The target is the proteinase inhibitor I42 chagasin domain-containing protein of Phormidesmis priestleyi.

Target sequence: MFPVLLISAFNLATPQTYLLPRSSRPVWSFSRPFNHLSNMSQHTLSLADSGKTIALKRGDTITIQLAENPTTGYRWSEPSLENDSVSLQRSQFVGPQSNAPGAGGQRLLTLKAEKLGKTTLSLKHWRDWEGDRSVIERFTLTLQVAD

Starting minibinder: DEYYKNDDQKTGEKILEKYKNYKGFTGFKKDFLKFKEKLKSGDPEDEKKFKKFLKNLYESYEIIKKLQ

Predicted structure:
């Protein structure tokens, strides 16, 4: 019961349950923000997901998480997107858990489904001053945005 | 714009010397030495590649600073 009360008091994400007339509400309806199973993990992708087709609704986000050690000069490129059905929101490097010299981290790319349609996303893992001959890995997705 | 070339090279040299023992920087040092020779010709394409190289080196330097 106390976690439910905490949700009601502190987690008033849907506070209207406390502000509504009190005589007509079942007790258990106050306790839960909609227990929407966030499929954020289903929308977190790695190199193993390259070549997949991902179905999205407008407004959905995905996070692509790719291993990267920038001190080697190798970086994942900005994504090449065929159209504006999906947009890049953020590209961020998250370092390793330790400060060991030479330790790698993760490149996190956050994308948002903006418009109905289908687009292809492409990334290169490369030293960009050396051009395409330096590419050591590629990542692709097909993104289908529907209502 | 020989002045800008010299400033860029001096900055790259300082970064590489400061982190010469950092395992991941061996490739940067090798490539920097190659650029020092290539840039003598004044080829604009080599200068463009050098700018991309330096940007990458600066970003790597910023990451290493945060880990220290």
């Amino acid at each position: 019961m106390f976690p439910v009360l905490l949700i009601s008091a502190f987690n008033l994400a849907t506070p209207q349950t406390y502000l509504l007339p009190r005589s007509s509400r079942p007790v258990w309806s106050f306790s839960r923000p909609f227990n929407h199973l966030s499929n954020m993990s289903q929308h977190t992708l790695s190199l193993a997901d390259s070549g997949k087709t991902i179905a999205l609704k407008r407004g959905d986000t995905i996070t692509i998480q790719l291993a990267e050690n920038p001190t080697t000069g190798y970086r994942w490129s900005e994504p090449s997107l065929e159209n504006d059905s999906v947009s890049l929101q953020r590209s961020q490097f998250v370092g390793p858990q330790s400060n060991a010299p030479g330790a790698g981290g993760q490149r996190l790319l956050t994308l948002k489904a903006e418009k109905l349609g289908k687009t292809t996303l492409s990334l290169k893992h490369w030293r960009d001053w050396e051009g395409d001959r330096s590419v050591i890995e590629r990542f692709t997705l097909t993104l289908q945005v529907a209502d | 714009d020989e002045y800008y070339k010299n400033d860029d090279q001096k900055t790259g040299e300082k970064i590489l010397e400061k982190y010469k023992n950092y395992k991941g920087f061996t490739g940067f040092k090798k490539d920097f030495l190659k650029f020092k020779e290539k840039l003598k010709s004044g080829d604009p394409e080599d200068e463009k590649k050098f700018k991309k190289f330096l940007k990458n080196l600066y970003e790597s330097y910023e990451i290493i600073k945060k880990l220290q």

All structures and outcomes described here were predicted by computation, and none was measured in an experiment.

The first step made three replacements in the binder: Y to W at position 22, F to W at position 25 and E to Y at position 59. The predicted verdict was reduced binding relative to the starting design. Both tryptophans rested against the target's T71. On the third helix, Y59 lay along the target's R75 and hydrogen bonded to R107, but gave up the salt bridge between E59 and R75, a plausible cost. The starting design remained the current lead.

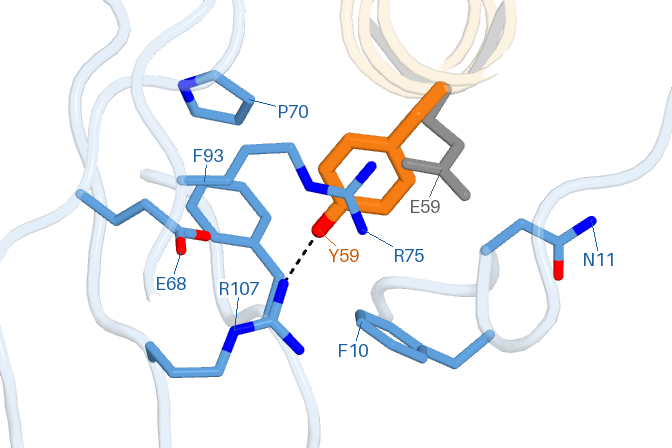
E to Y at position 59 near the target's R75 and R107, with the old binder overlaid on the new pose, the old side chain gray, the new one orange and target residues blue. The close-ups each come from a single predicted structure, whose polar contacts are dashed; only those that persist from model to model count as bonds in the text.

The second step combined F to H at position 25, F to I at position 28 and N to F at position 56. Set against the current lead, the variant was predicted to bind about equally and was not kept. H25 made no lasting contact, and I28 only grazed the target's T71 to G73 and R127. F56 covered the target's G73, R75 and W129 without the hydrogen bonds of N56, and the binder shifted. The contacts did not explain why these losses cost so little.

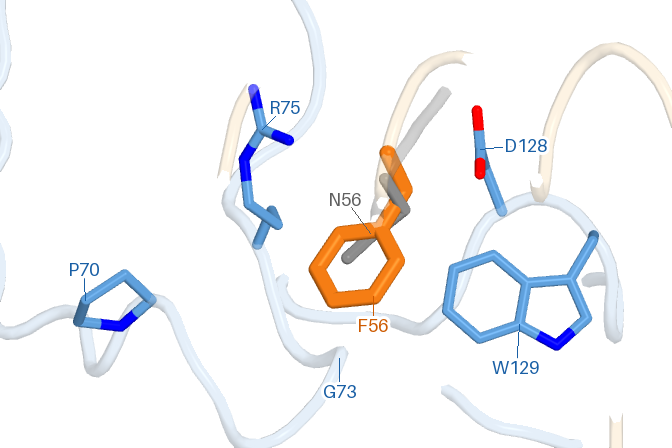
N to F at position 56, with the target's G73, R75 and W129.

Next came E to Y at position 59 with S to N at position 60. Benchmarked against the current lead, the pair ranked lower for predicted binding. No reliable pose emerged. The binder's E59 and S60 had both engaged the target's R75, and S60 also hydrogen bonded to the backbone of P70, so this polar cluster was probably disturbed.

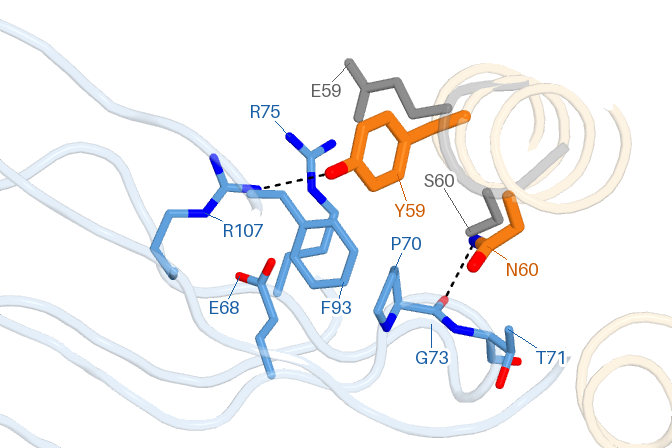
E to Y at position 59 and S to N at position 60, near the target's P70 and R75.

After D to P at position 31 and K to D at position 49, predicted binding improved. On the second helix, D31 had formed a salt bridge with the target's R127 but sat near the like-charged E130. P31 instead packed against the target's W129, and the backbones of binder G24 and G27 gained hydrogen bonds to target T71 and R127, respectively. Position 49 stayed peripheral. Relief of repulsion and added nonpolar contact may have helped, and both replacements entered the current lead.

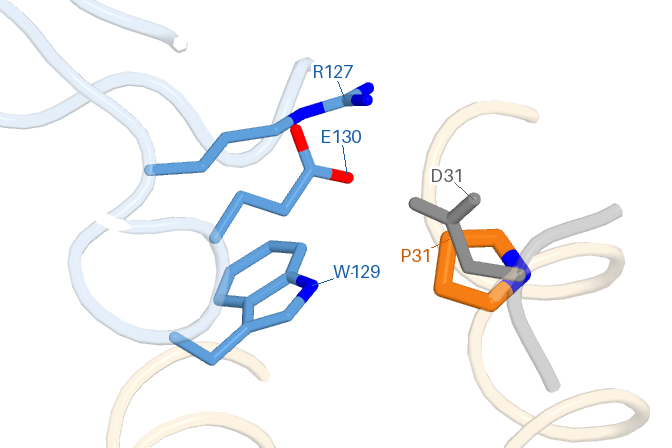
D to P at position 31, with the target's R127, W129 and E130.

Replacing F with Q at position 28 and E with I at position 59 appeared to impair binding severely in the model. The variant could not be placed with confidence. It lacked both the ring that had covered the target's T71, G73 and W129 and the charge that had paired with R75, and either could have mattered.

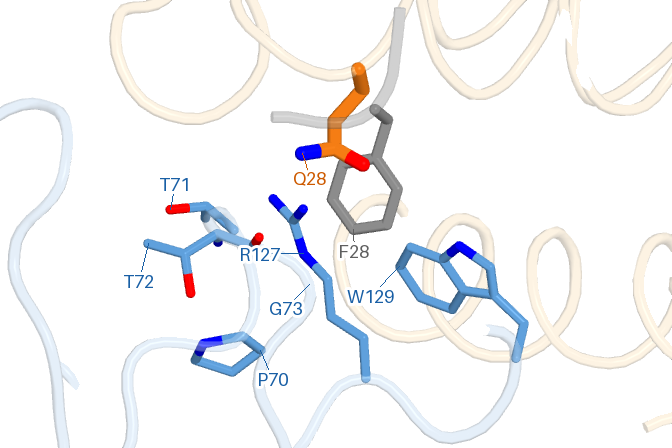
F to Q at position 28, overlaid on the earlier pose beside the target's T71, G73 and W129.

The sixth step introduced F to T at position 25, D to T at position 49 and E to W at position 59. The computed verdict was greatly reduced binding, with no dependable pose. Binder F25 had leaned on the target's T71, while D49 had hardly reached W129. The salt bridge to target R75 was again forfeited, which offered a likely explanation.

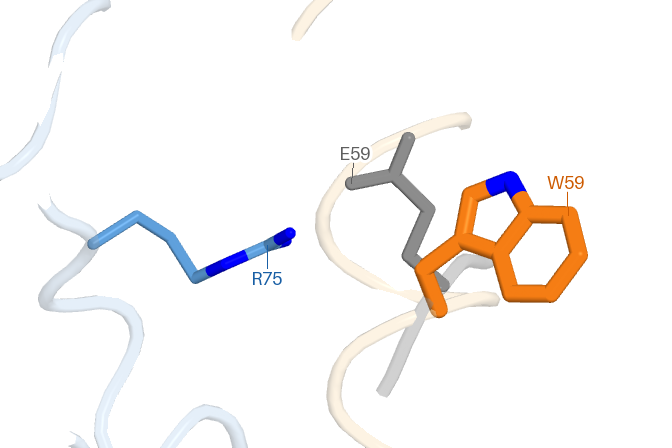
E to W at position 59, overlaid on the earlier pose beside the target's R75.

The variant with Y to F at position 22, F to Y at position 28 and D to K at position 49 was predicted to be a stronger binder than the current lead. Y28 preserved the packing on the target's T71, G73 and W129, and its hydroxyl could now hydrogen bond to the backbone of P70. Binder F22 settled on target T71, and binder N56 gained a hydrogen bond to target D128, although some packing was lost elsewhere. The hydroxyl was a plausible contributor, but it was not tested alone. All three replacements were carried forward.

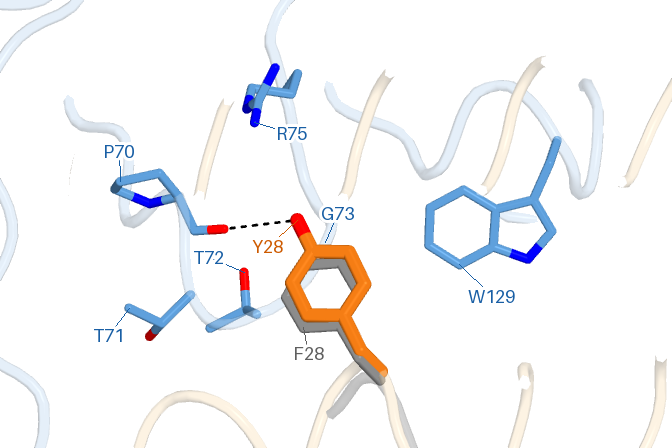
F to Y at position 28, with the target's P70, T71, G73 and W129.

The eighth step brought F to I at position 22, F to L at position 35 and N to L at position 56. It ranked far below the current lead for predicted binding and gave no trustworthy pose. Binder F22 and F35 had packed on the target's T71 and W129, respectively. Leucine could not reproduce the side-chain hydrogen bonds of N56 to target G73 and D128, so both packing and polar contacts may have suffered.

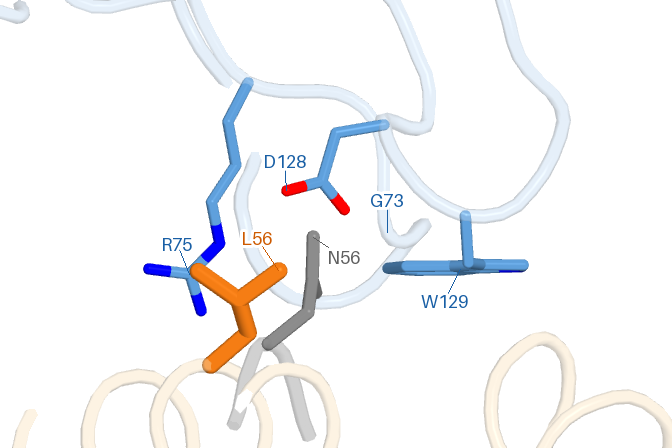
N to L at position 56, near the target's G73, D128 and W129.

With F to W at position 53, N to Y at position 56 and I to S at position 63, modelled binding was reduced. Binder W53 hydrogen bonded to the backbone of target T71, and Y56 kept a bond to target D128, while S63 lost the packing of I63 on target P70. The pose shifted, separating binder Y28 from target G73 and W129 and binder G27 from target R127. The larger rings may have made their contacts at their neighbours' expense.

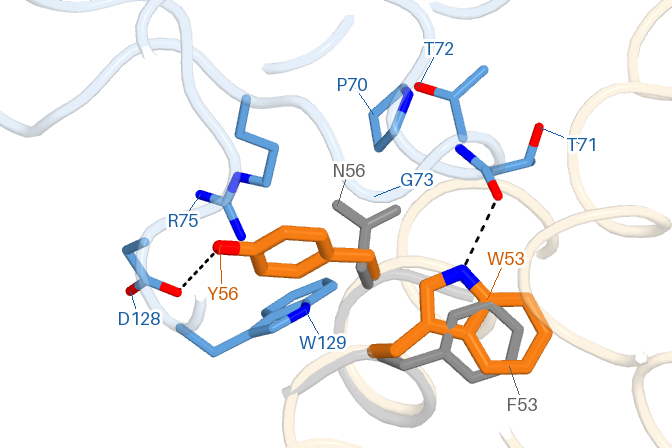
N to Y at position 56 and F to W at position 53 near the target's T71, D128 and W129, with the old binder overlaid on the new pose.

Changing P to G at position 31, F to Y at position 53 and L to E at position 67 appeared to weaken predicted binding. Binder Y53 still met the target's W129, and E67 reached the target's P96, P101 and G102. However, G31 had no side chain to lay on W129, and the hydrogen bonds to target R127 and D128 disappeared. The new peripheral contacts apparently did not compensate.

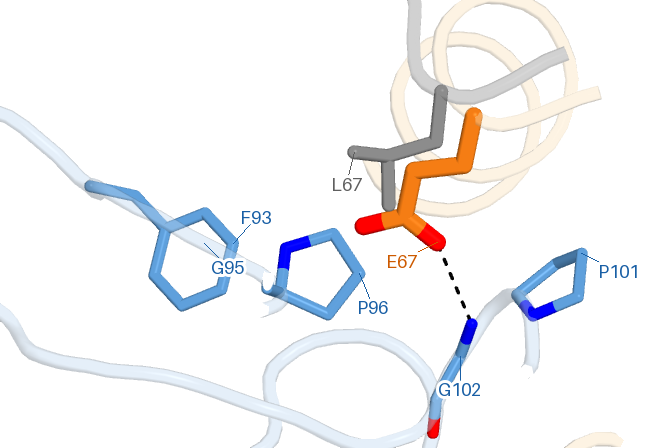
L to E at position 67, with the target's P96, P101 and G102.

For F to W at position 25, F to R at position 35 and S to E at position 60, the predicted verdict was much weaker binding. No convincing pose was found. R35 put a charge where a binder ring had met the target's W129, and glutamate was probably too long for the niche that S60 occupied between target P70 and R75.

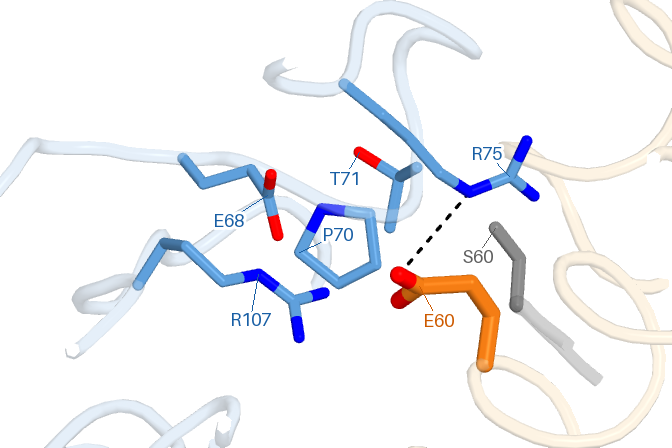
S to E at position 60, near the target's P70 and R75.

A related variant carried F to I at position 25, F to N at position 35 and S to E at position 60. Set against the current lead, it was expected to bind far more weakly, and its placement was uncertain. Like the preceding step, it removed both binder F35 from target W129 and binder S60 from target P70, so their effects could not be separated.

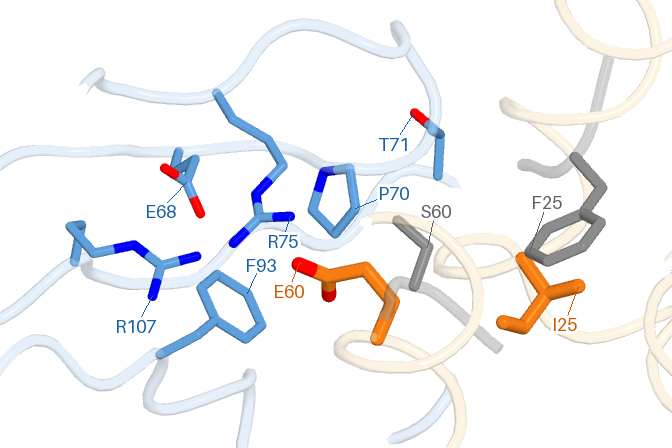
S to E at position 60 and F to I at position 25, with the target's P70, T71 and R75.

The thirteenth step made K to L at position 23, F to I at position 25 and I to E at position 63. Benchmarked against the current lead, it ranked higher for predicted binding and took its place. Binder E63 still packed on the target's F93 and added salt bridges to R75 and R107, which apparently outweighed the nearby negative charge of E68. L23 and I25 made no persistent target contact, but may have helped indirectly, since the binder's adjacent T26 and G27 now engaged target T71. The presence of I25 here also suggested that the preceding loss arose at position 35 or 60.

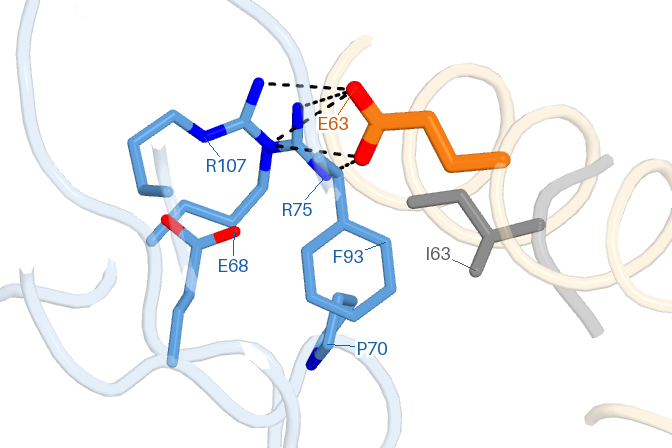
I to E at position 63, with the target's E68, R75, F93 and R107.

Following F to Y at position 35 and S to L at position 60, computed binding fell sharply. The pose was unresolved. Tyrosine retained a ring for the target's W129, whereas leucine added bulk and lacked the hydroxyl that had bonded to target P70 and R75. Position 60 was thus the likelier cause, though this remained an inference.

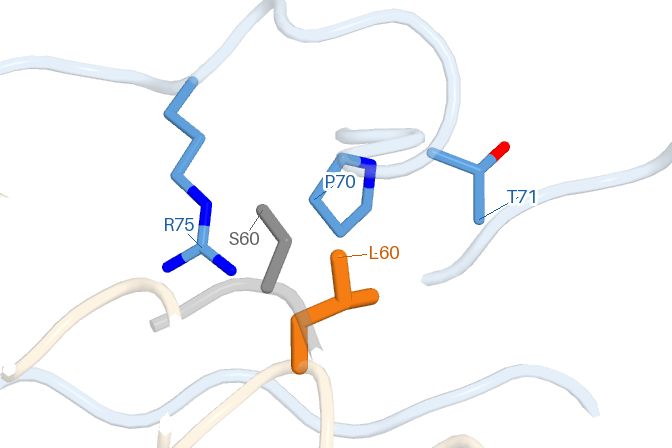
S to L at position 60, near the target's P70 and R75.

The pairing of Y to L at position 28 with K to F at position 49 appeared to undermine modelled binding severely, leaving no credible pose. Binder K49 had only brushed the target's W129. Y28 had supplied broad packing and a hydrogen bond to target P70, making its removal the more probable cause.

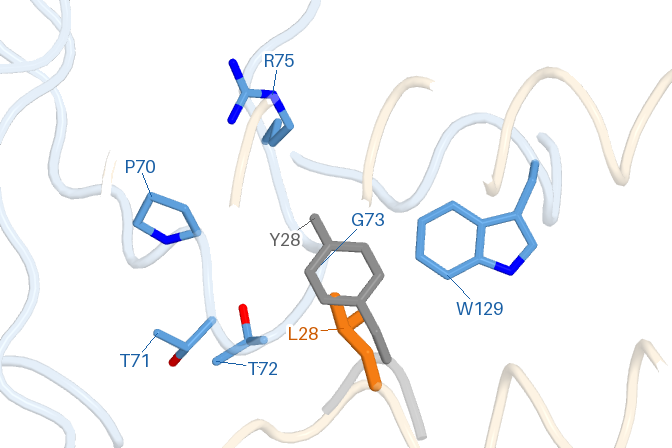
Y to L at position 28, with the target's P70, T71, G73 and W129.

The verdict on K to M at position 52 with F to V at position 53 was a large drop in predicted binding. The complex could not be modelled reliably. Both original binder side chains had packed on the target's W129, and the short valine probably left part of that indole uncovered.

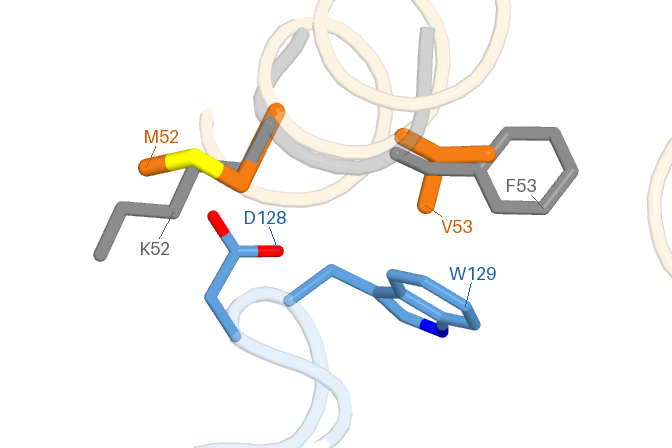
K to M at position 52 and F to V at position 53, overlaid on the earlier pose by the target's D128 and W129.

The variant with F to L at position 53 and I to Q at position 64 was predicted to be a much weaker binder than the current lead. Its pose was also in doubt. It lost a ring beside the target's W129 and put a polar amide where binder I64 had covered target P70 and T71, presumably eroding both packing sites.

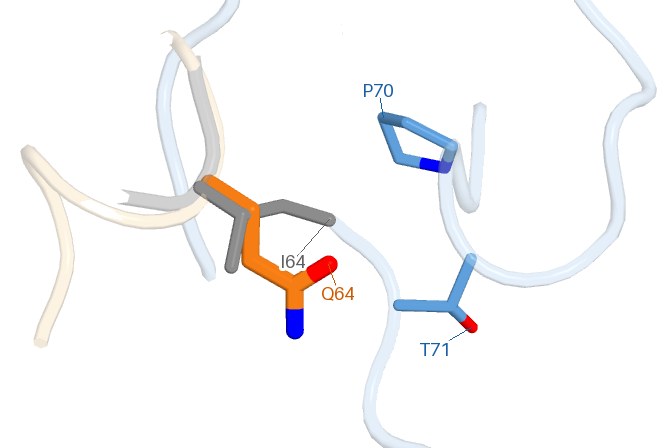
I to Q at position 64, overlaid on the earlier pose by the target's P70 and T71.

The eighteenth step combined G to I at position 27, Y to I at position 28 and S to T at position 60. It ranked far below the current lead for predicted binding. Both isoleucines touched the target's T72, but the backbone hydrogen bonds of binder G27 to target T71 and R127 were gone. Binder positions 28 and 60 also lost their hydrogen bonds to target P70. These branched side chains may have obstructed the close approach that such bonds require.

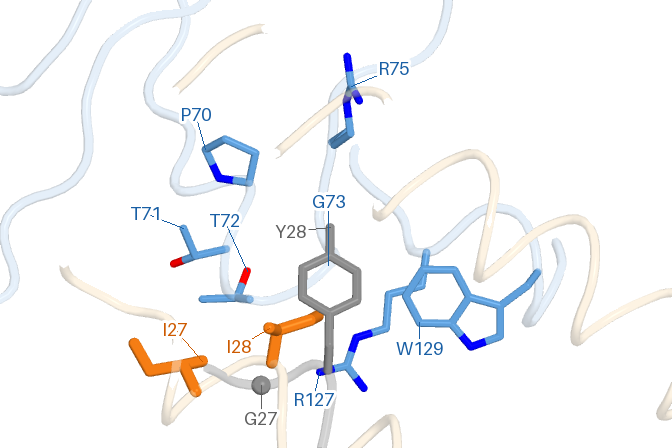
Y to I at position 28 and G to I at position 27, with the target's P70, T71, T72 and R127.

After F to L at position 35, N to L at position 56 and E to Q at position 59, predicted binding was greatly reduced. Both leucines still packed on the target's W129, but L56 lacked the hydrogen bonds to target G73 and D128, and neutral Q59 scarcely reached target R75. Nonpolar contact apparently could not make up for these losses.

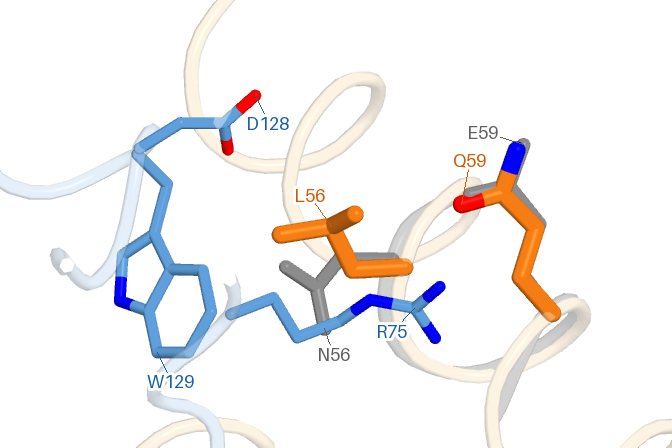
N to L at position 56 and E to Q at position 59 near the target's R75, D128 and W129, with the old binder overlaid on the new pose.

The best design was that of the thirteenth step, which had a confidently modelled interface and was predicted to bind far better than the start. It differed from the start by F22, L23, I25, Y28, P31 and E63.

Final sequence: DEYYKNDDQKTGEKILEKYKNFLGITGYKKPFLKFKEKLKSGDPEDEKKFKKFLKNLYESYEEIKKLQ

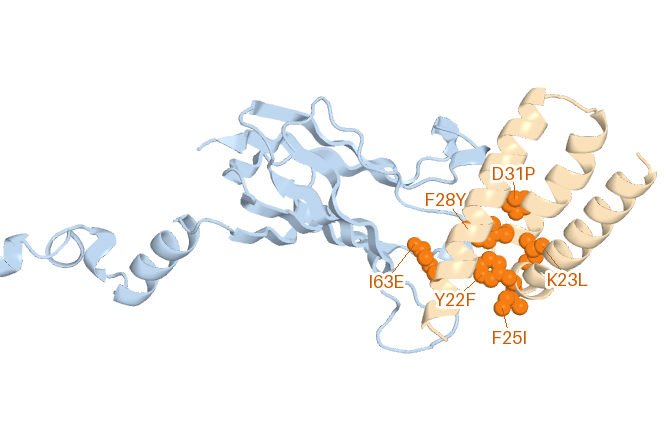
The final complex, with the target pale blue, the binder pale orange and side chains that differ from the start as orange spheres.

Because replacements were always made in groups, the preferences at single positions remained inferences. Around the target's W129, the predictions favored a nonpolar enclosure built from binder P31, F35, F53 and the long side chain of K52. Along the target's P70 to G73, they favored a glycine at binder position 27 with its backbone free to hydrogen bond, a tyrosine at 28, a small serine at 60 and a hydrophobic isoleucine at 64. The target's R75 and R107 were best met by glutamates, with binder E59 pairing with R75 and E63 with both. Asparagine at binder position 56 linked the target's G73 and D128, although phenylalanine was tolerated there in one shifted pose.

The predictions disfavored every variant that removed the charge at binder position 59, enlarged S60, or replaced F35 or F53. Once Y28 was in place, variants with aliphatic residues there also fared poorly. Extra contacts at the rim did not appear to be worth the loss of the central hydrogen bonds and salt bridges.